Side-chain swaps in a minibinder against a Xanthocytophaga DUF1896 protein

The target is a DUF1896 domain-containing protein from Xanthocytophaga, possibly just one domain of it. The site is a helical surface with a hydrophobic middle and charged edges.

Target sequence: MHVQDVLIPKLWRYISENNPDLLATLQQEGITTTYFLEKARIAESLARQLQAQCKPTYFIEEQCLNAMTSDLRPSRFNYLKAILEEEFESDYQRLSNSNLLTYEVINLIEFCQIVFEEFSFSEATEDSLPLRNAIIGNIQMYWDSTK

Starting minibinder, 73 residues: MSEEEKEEKEKEEAKKEIRKAKIEIAEKVKDPKERAKLLLELFMAGLPVLSAEELIKLYEEVNKELEEKRKKQ

Modelled complex:
Amino acid sequence: MHVQDVLIPKLWRYISENNPDLLATLQQEGITTTYFLEKARIAESLARQLQAQCKPTYFIEEQCLNAMTSDLRPSRFNYLKAILEEEFESDYQRLSNSNLLTYEVINLIEFCQIVFEEFSFSEATEDSLPLRNAIIGNIQMYWDSTK
Amino acid sequence: MSEEEKEEKEKEEAKKEIRKAKIEIAEKVKDPKERAKLLLELFMAGLPVLSAEELIKLYEEVNKELEEKRKKQ
Repeated sequence: MHVQDVLIPKLWRYISENNPDLLATLQQEGITTTYFLEKARIAESLARQLQAQCKPTYFIEEQCLNAMTSDLRPSRFNYLKAILEEEFESDYQRLSNSNLLTYEVINLIEFCQIVFEEFSFSEATEDSLPLRNAIIGNIQMYWDSTK
Repeated sequence: MSEEEKEEKEKEEAKKEIRKAKIEIAEKVKDPKERAKLLLELFMAGLPVLSAEELIKLYEEVNKELEEKRKKQ
């Protein structure tokens, strides 16, 4: 199956860029293979369906990747990274220039876990101003506690 | 041989072996589930020597070569 050949590097790149906290957890717990194979099973089912409809290859690959990653959206990593860029620009640039941005944002995800859970962070709540203000406050507390 | 030359030689040998194995899987393994498993296990086996970025690029390069070969058939 052509689709299976391309999906592993695509999924790895997606998770590395959008959910590196998940990748770190999968590697730490030793379940990376199990996770990727379950996603590959979902992709196989969808690819077979779309191939039967004579869809072009690029569309099938895109839909399969979207299906494999639908439960990863919205990304806490991307959310925090955007707030750092918008509200803490000097810290953002410093971390980016020293190649520490990904590492620190993963730490921030853990530090902000209770806030994400209290607001039930999801597509429905990602634009919440109370959530945003609570996260900004938590980032400031994080800086104060590590400096 | 310097440590830098030894490391680079080790990376090049790994790339050659992974490239060969990936092509073999693509040509000989037809079951989608077994194919995905072998490709993932091969990817994971490369991580001690190659970075994830290097492995992704290598997989993409081999995939392009295999697709070009298929189109000419």

All structures and binding effects here are computed, not measured.

Round 1 is L47F, at a binder loop leucine that rests against target Trp12. It yields a binder predicted to grip the target more firmly than the starting design. Phe47 meets the same tryptophan, probably offering its indole a broader, flatter partner. This becomes the running best.

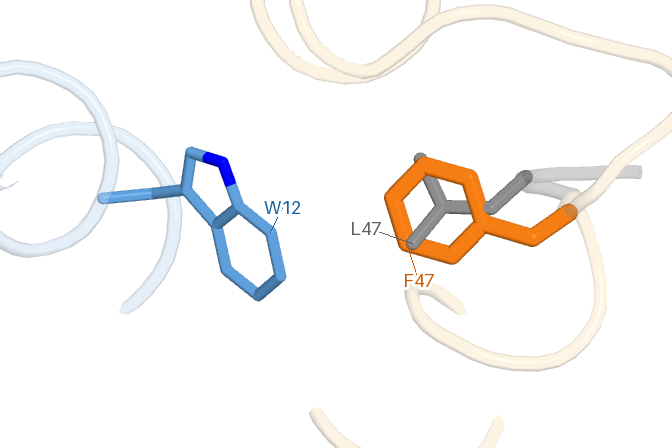
L47F beside target Trp12, with the old side chain gray, the new one orange and target residues blue. Dashes in these pictures mark polar contacts in a single prediction; only those that persist from model to model count as bonds in the text.

Round 2 changes the binder by Y59F, removing the hydroxyl from a helix 3 tyrosine that lies against target Pro9. What follows is a large predicted impairment of binding. No reliable pose emerges, so contacts cannot explain it, and the variant is dropped.

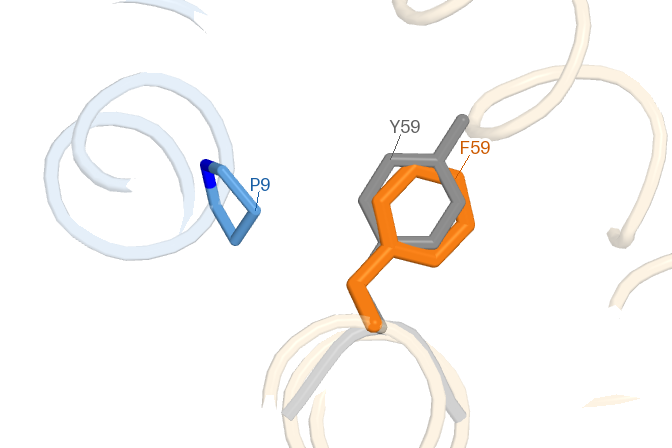
Y59F beside target Pro9.

Round 3 concerns binder Leu39, on helix 2 against target Asp5. Introduce L39I and what you get is a decline in predicted binding. Ile39 reaches target Asp5 and Ile8, but the pose shifts and binder Ile56 leaves target Pro9. Branching nearer the backbone may disturb how the helix sits. Leucine stays.

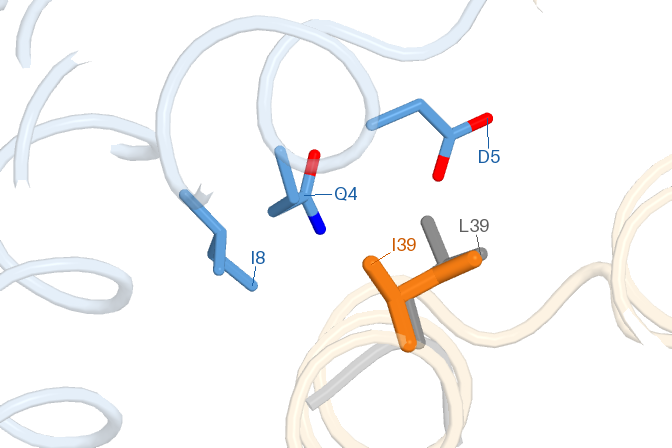
L39I with target Gln4, Asp5 and Ile8.

Round 4 pairs K33D, at a helix 2 lysine with no stable target contact, with Y59F, at the tyrosine on target Pro9. Under these swaps, predicted affinity moves sharply upward. Asp33 just grazes target Arg41, Phe59 keeps Pro9, and binder Ala52 leaves target Trp12. Since Y59F alone fared badly, the charge reversal probably matters, replacing repulsion near Arg41 with attraction, though K33D is not tested alone. Both swaps carry forward.

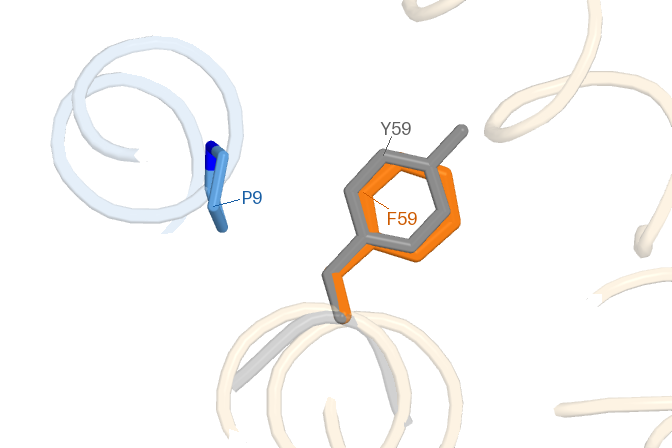
Y59F, one of the paired swaps, with target Pro9.

Round 5 makes R35Q and A36Y on helix 2, where Arg35 touches target His2 and forms a salt bridge with Asp5, and Ala36 touches target Gln4. The pair yields a binder expected to grip far less firmly than the running best. Tyr36 spreads across target Gln4, Ile8, Phe36, Leu37 and Ala40 and hydrogen-bonds to the Phe36 backbone. However, Gln35 only brushes its partners, and binder Asn63 loses Asp5. Weaker anchoring at Asp5 or crowding by tyrosine could outweigh the added contacts. Neither swap is kept.

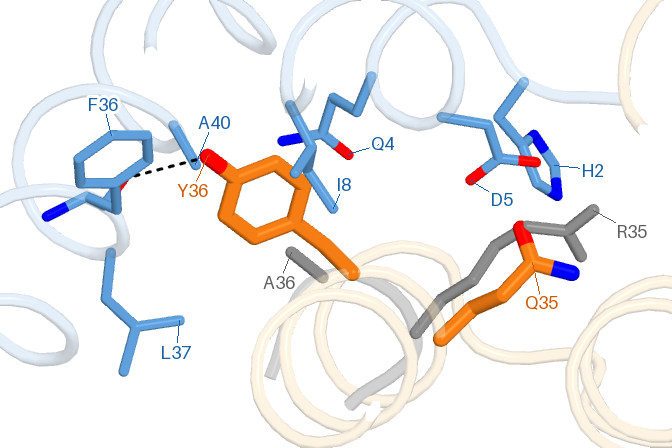
R35Q and A36Y with target His2, Gln4, Asp5, Ile8, Phe36, Leu37 and Ala40.

Round 6 changes that same alanine, next to target Gln4, by A36V. What follows for modelled binding is enhancement. Val36 keeps Gln4 and adds target Leu37 and Ala40. Nearby, binder Asp33 gains target Leu37, binder Lys37 moves from Leu37 to target Thr33, and binder Leu39 gains target Ile8. A compact hydrophobic group seems to fill spare room, and it joins the running best.

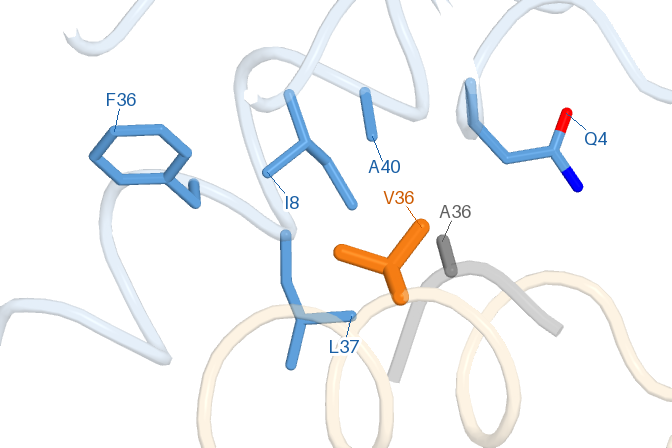
A36V with target Gln4, Ile8, Phe36, Leu37 and Ala40.

Round 7 returns to binder Leu39, now against target Asp5 and Ile8. Introduce L39K and you get a steep decline in predicted binding, with no dependable pose. Lysine could in principle pair with Asp5, but putting a charge beside Ile8 plausibly costs more. The swap is discarded.

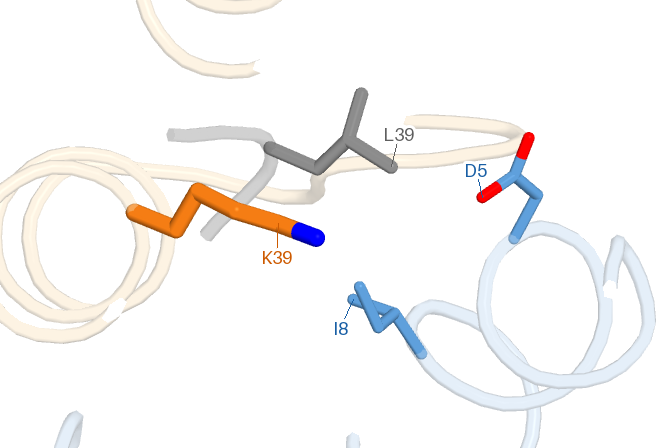
L39K laid onto the earlier design's pose, with target Asp5 and Ile8.

Round 8 combines K37R and L40F on helix 2. Lys37 touches target Thr33, while Leu40 nestles among target Trp12, Thr32, Thr33 and Phe36. Under these swaps, computed affinity moves far downward. Both positions keep their partners, but binder Met44 loses target Thr32 and binder Glu60 loses target Pro9. Extra bulk may push neighbors away, though this round cannot separate the swaps. Both are dropped.

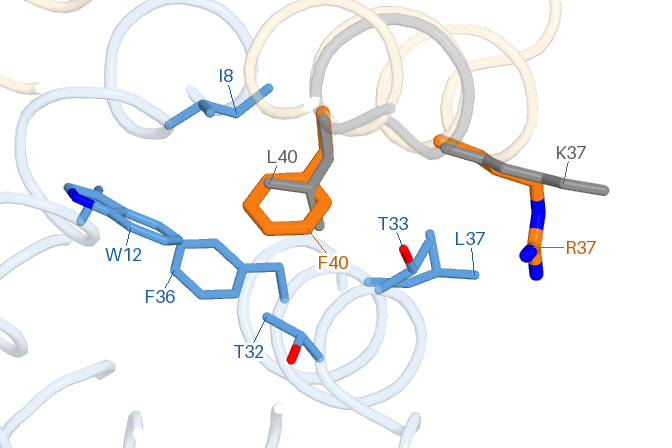
K37R and L40F with target Ile8, Trp12, Thr32, Thr33, Phe36 and Leu37.

Round 9 makes F43S on helix 2 and F47Y in the loop, where both phenylalanines lean on target Trp12. This yields a binder predicted to hold much less firmly. Tyr47 stays on Trp12, but Ser43 touches target Pro9 instead, and binder Leu40 also loses the tryptophan. Binder Asp33 loses its salt bridge to target Arg41, while binder Lys22 gains one to target Asp5. Thinner hydrophobic cover on Trp12 is a likely cause, and the running best stands.

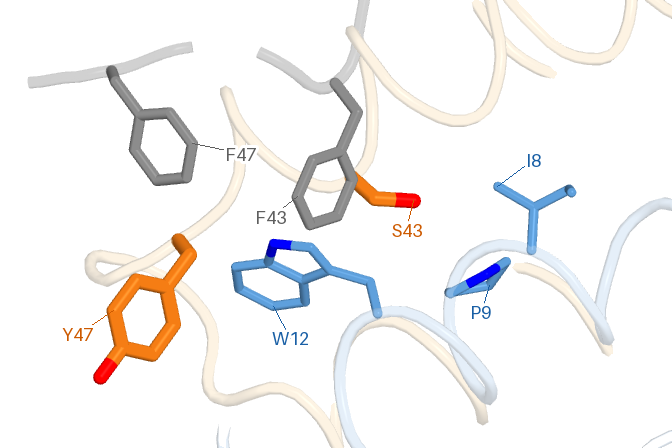
F43S and F47Y with target Ile8, Pro9 and Trp12.

Round 10 changes the binder by A26L and D33V. Ala26, on helix 1, skims target Asp5, and Asp33 touches target Leu37 and pairs with Arg41. What follows is a severe predicted impairment, without a trustworthy pose. Valine cannot make the salt bridge and leucine may crowd its surroundings, so either could be responsible. Neither carries forward.

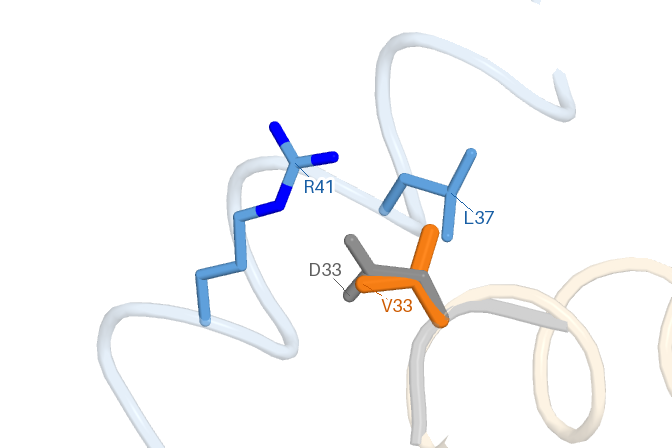
D33V laid onto the earlier design's pose, with target Leu37 and Arg41.

Round 11 involves binder Arg35, paired with target Asp5, and helix 3 Arg70, which has no lasting target contact. Introduce R35F and R70M and you get a large decline in modelled binding. Phe35 lies against target Gln4 and Asp5, while Met70 remains unengaged. Binder Lys22 picks up Asp5, but binder Glu60 loses its bridge to target Arg13. Losing the charge at 35 is the likelier cause, though unproven. Both arginines stay.

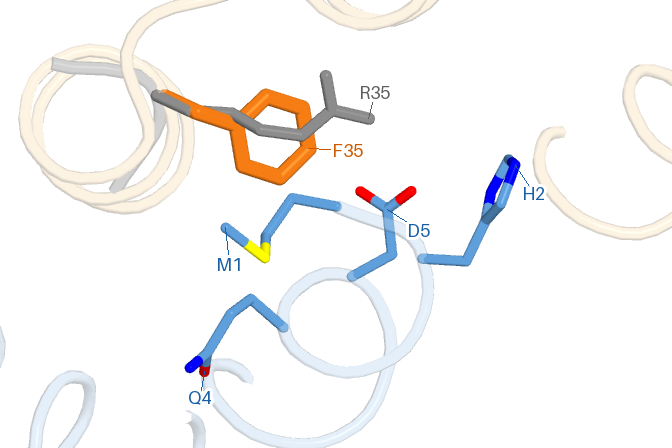
R35F with target Met1, His2, Gln4 and Asp5.

Round 12 makes I56A and R70H on helix 3, where Ile56 sits against target Pro9 and Arg13 and Arg70 has no steady partner. Under this pair, predicted affinity drops a long way. Ala56 scarcely reaches those residues, and His70 finds no stable contact. The shortened side chain at 56 probably leaves a gap that new contacts from binder Phe43 and Glu53 cannot make up for. The pair is set aside.

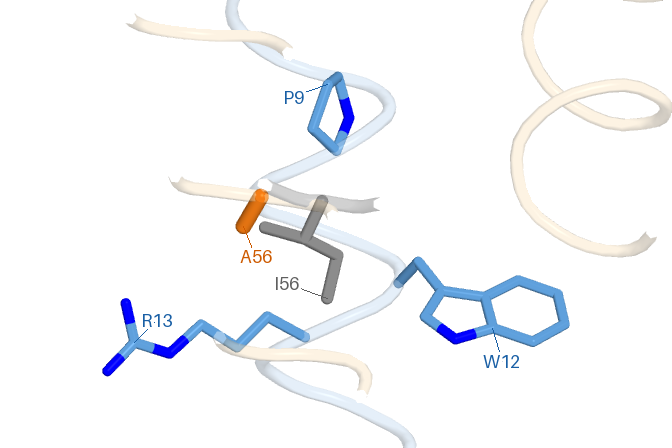
I56A with target Pro9, Trp12 and Arg13.

Round 13 is F43L, at the helix 2 ring beside target Trp12. It yields a binder expected to grip less firmly than the running best. Leu43 keeps Trp12 and adds target Pro9, while nearby contacts reshuffle. An aromatic face seems to suit the tryptophan better, and Phe43 remains.

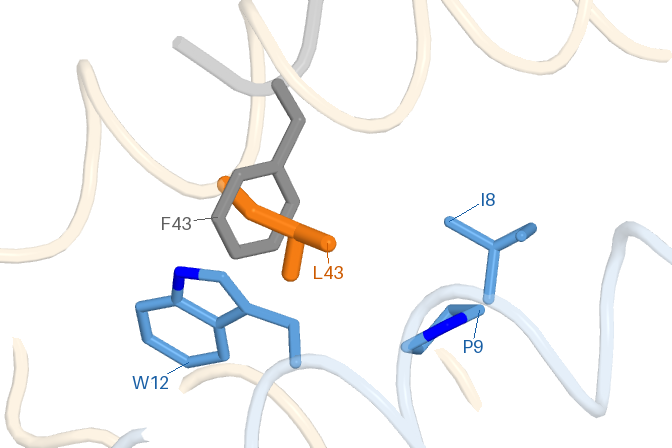
F43L with target Ile8, Pro9 and Trp12.

Round 14 changes the binder by L39M, at the leucine spanning target Asp5 and Ile8. What follows for predicted binding is impairment. Met39 keeps only Asp5, and binder Leu40 loses target Trp12. Leucine's particular shape appears to matter, since neither isoleucine nor flexible methionine matches it. It is retained.

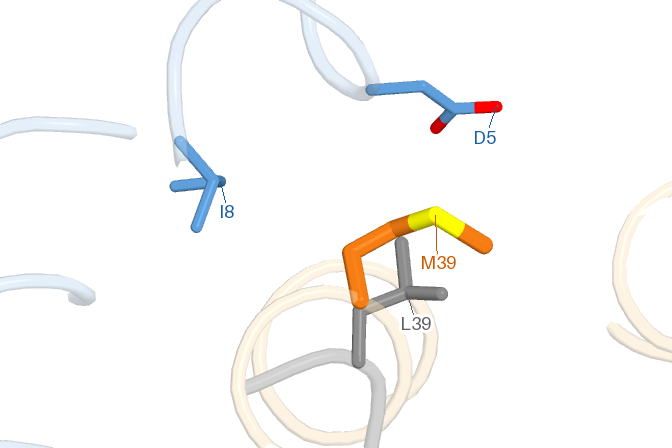
L39M with target Asp5 and Ile8.

Round 15 involves binder Asp33, on target Leu37 and Arg41, and binder Leu40, among target Trp12, Thr32, Thr33 and Phe36. Introduce D33S with L40F and you get a steep decline in computed binding. Ser33 has no salt bridge and merely brushes target Glu44, while Phe40 trades Trp12 for target Ile8. Lost charge and added bulk may both contribute, and neither swap is kept.

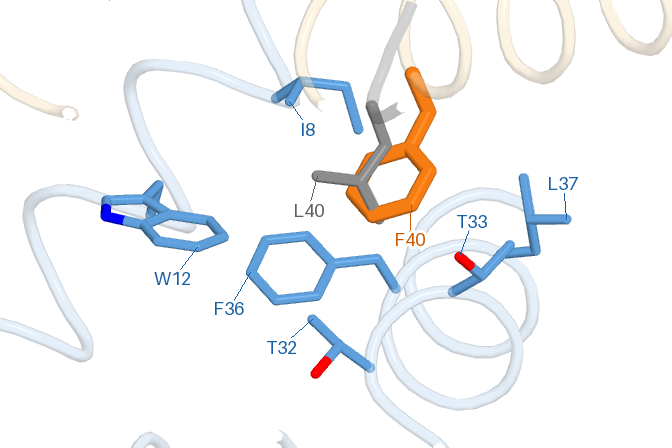
L40F with target Ile8, Trp12, Thr32, Thr33, Phe36 and Leu37.

Round 16 makes L40F alone, in that same pocket beside target Trp12 and Phe36. Under this swap, predicted affinity moves sharply downward. Phe40 keeps all of leucine's partners and adds target Ile8, but binder Lys37 loses target Thr33 and binder Leu39 loses Ile8. The ring is probably too large, which may also help explain rounds 8 and 15. The running best is unchanged.

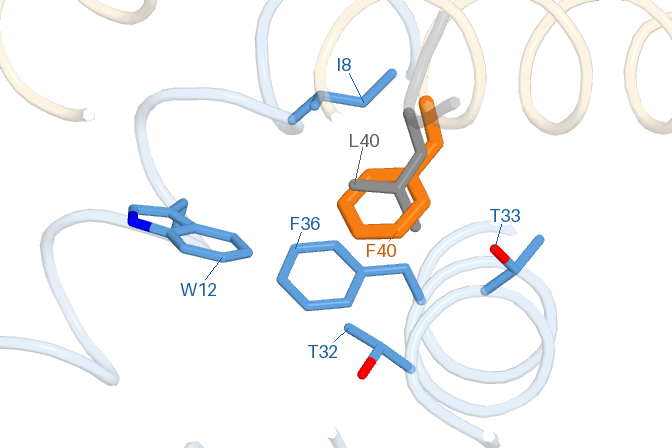
L40F with target Ile8, Trp12, Thr32, Thr33 and Phe36.

Round 17 is L40G, removing the side chain that meets target Trp12, Thr32, Thr33 and Phe36. It yields a binder predicted to grip far less firmly, with no convincing pose. Glycine likely empties the pocket and loosens helix 2, so leucine stays.

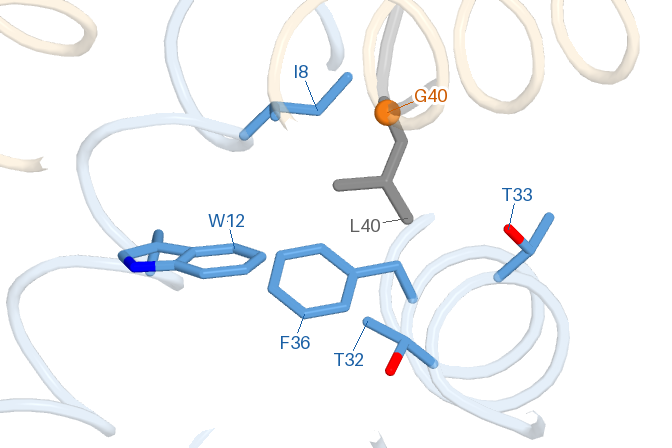
L40G laid onto the earlier design's pose, with target Ile8, Trp12, Thr32, Thr33 and Phe36.

The overall best is the round 6 design, carrying K33D, A36V, L47F and Y59F. Its interface is modelled with confidence, and it is predicted to bind far better than the start.

Final sequence: MSEEEKEEKEKEEAKKEIRKAKIEIAEKVKDPDERVKLLLELFMAGFPVLSAEELIKLFEEVNKELEEKRKKQ

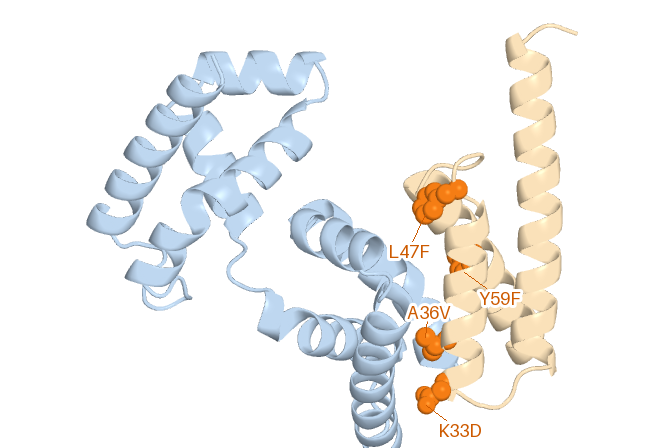
The final complex, with the target pale blue, the binder pale orange and side chains that differ from the start as orange spheres.

The predictions favor a closely fitted hydrophobic center. Target Trp12 is best surrounded by binder Leu40, Met44 and phenylalanines at 43 and 47. Binder position 36 suits a compact valine against target Gln4, Leu37 and Ala40, and position 39 suits leucine against target Asp5 and Ile8. Binder Ile56 and Phe59 cover target Pro9, although Phe59 is favored only in the company of Asp33.

Around that center, the predictions favor complementary charges: binder Asp33 with target Arg41, binder Arg35 with target Asp5, and binder Glu60 with target Arg13. They argue against phenylalanine or glycine at 40, leucine at 43, and isoleucine, methionine or lysine at 39. With less certainty, because the evidence comes from paired swaps, they also discourage neutralizing 33 or 35 and shrinking 56. A larger side chain that touches more of the target is not necessarily favored, so check what its neighbors lose.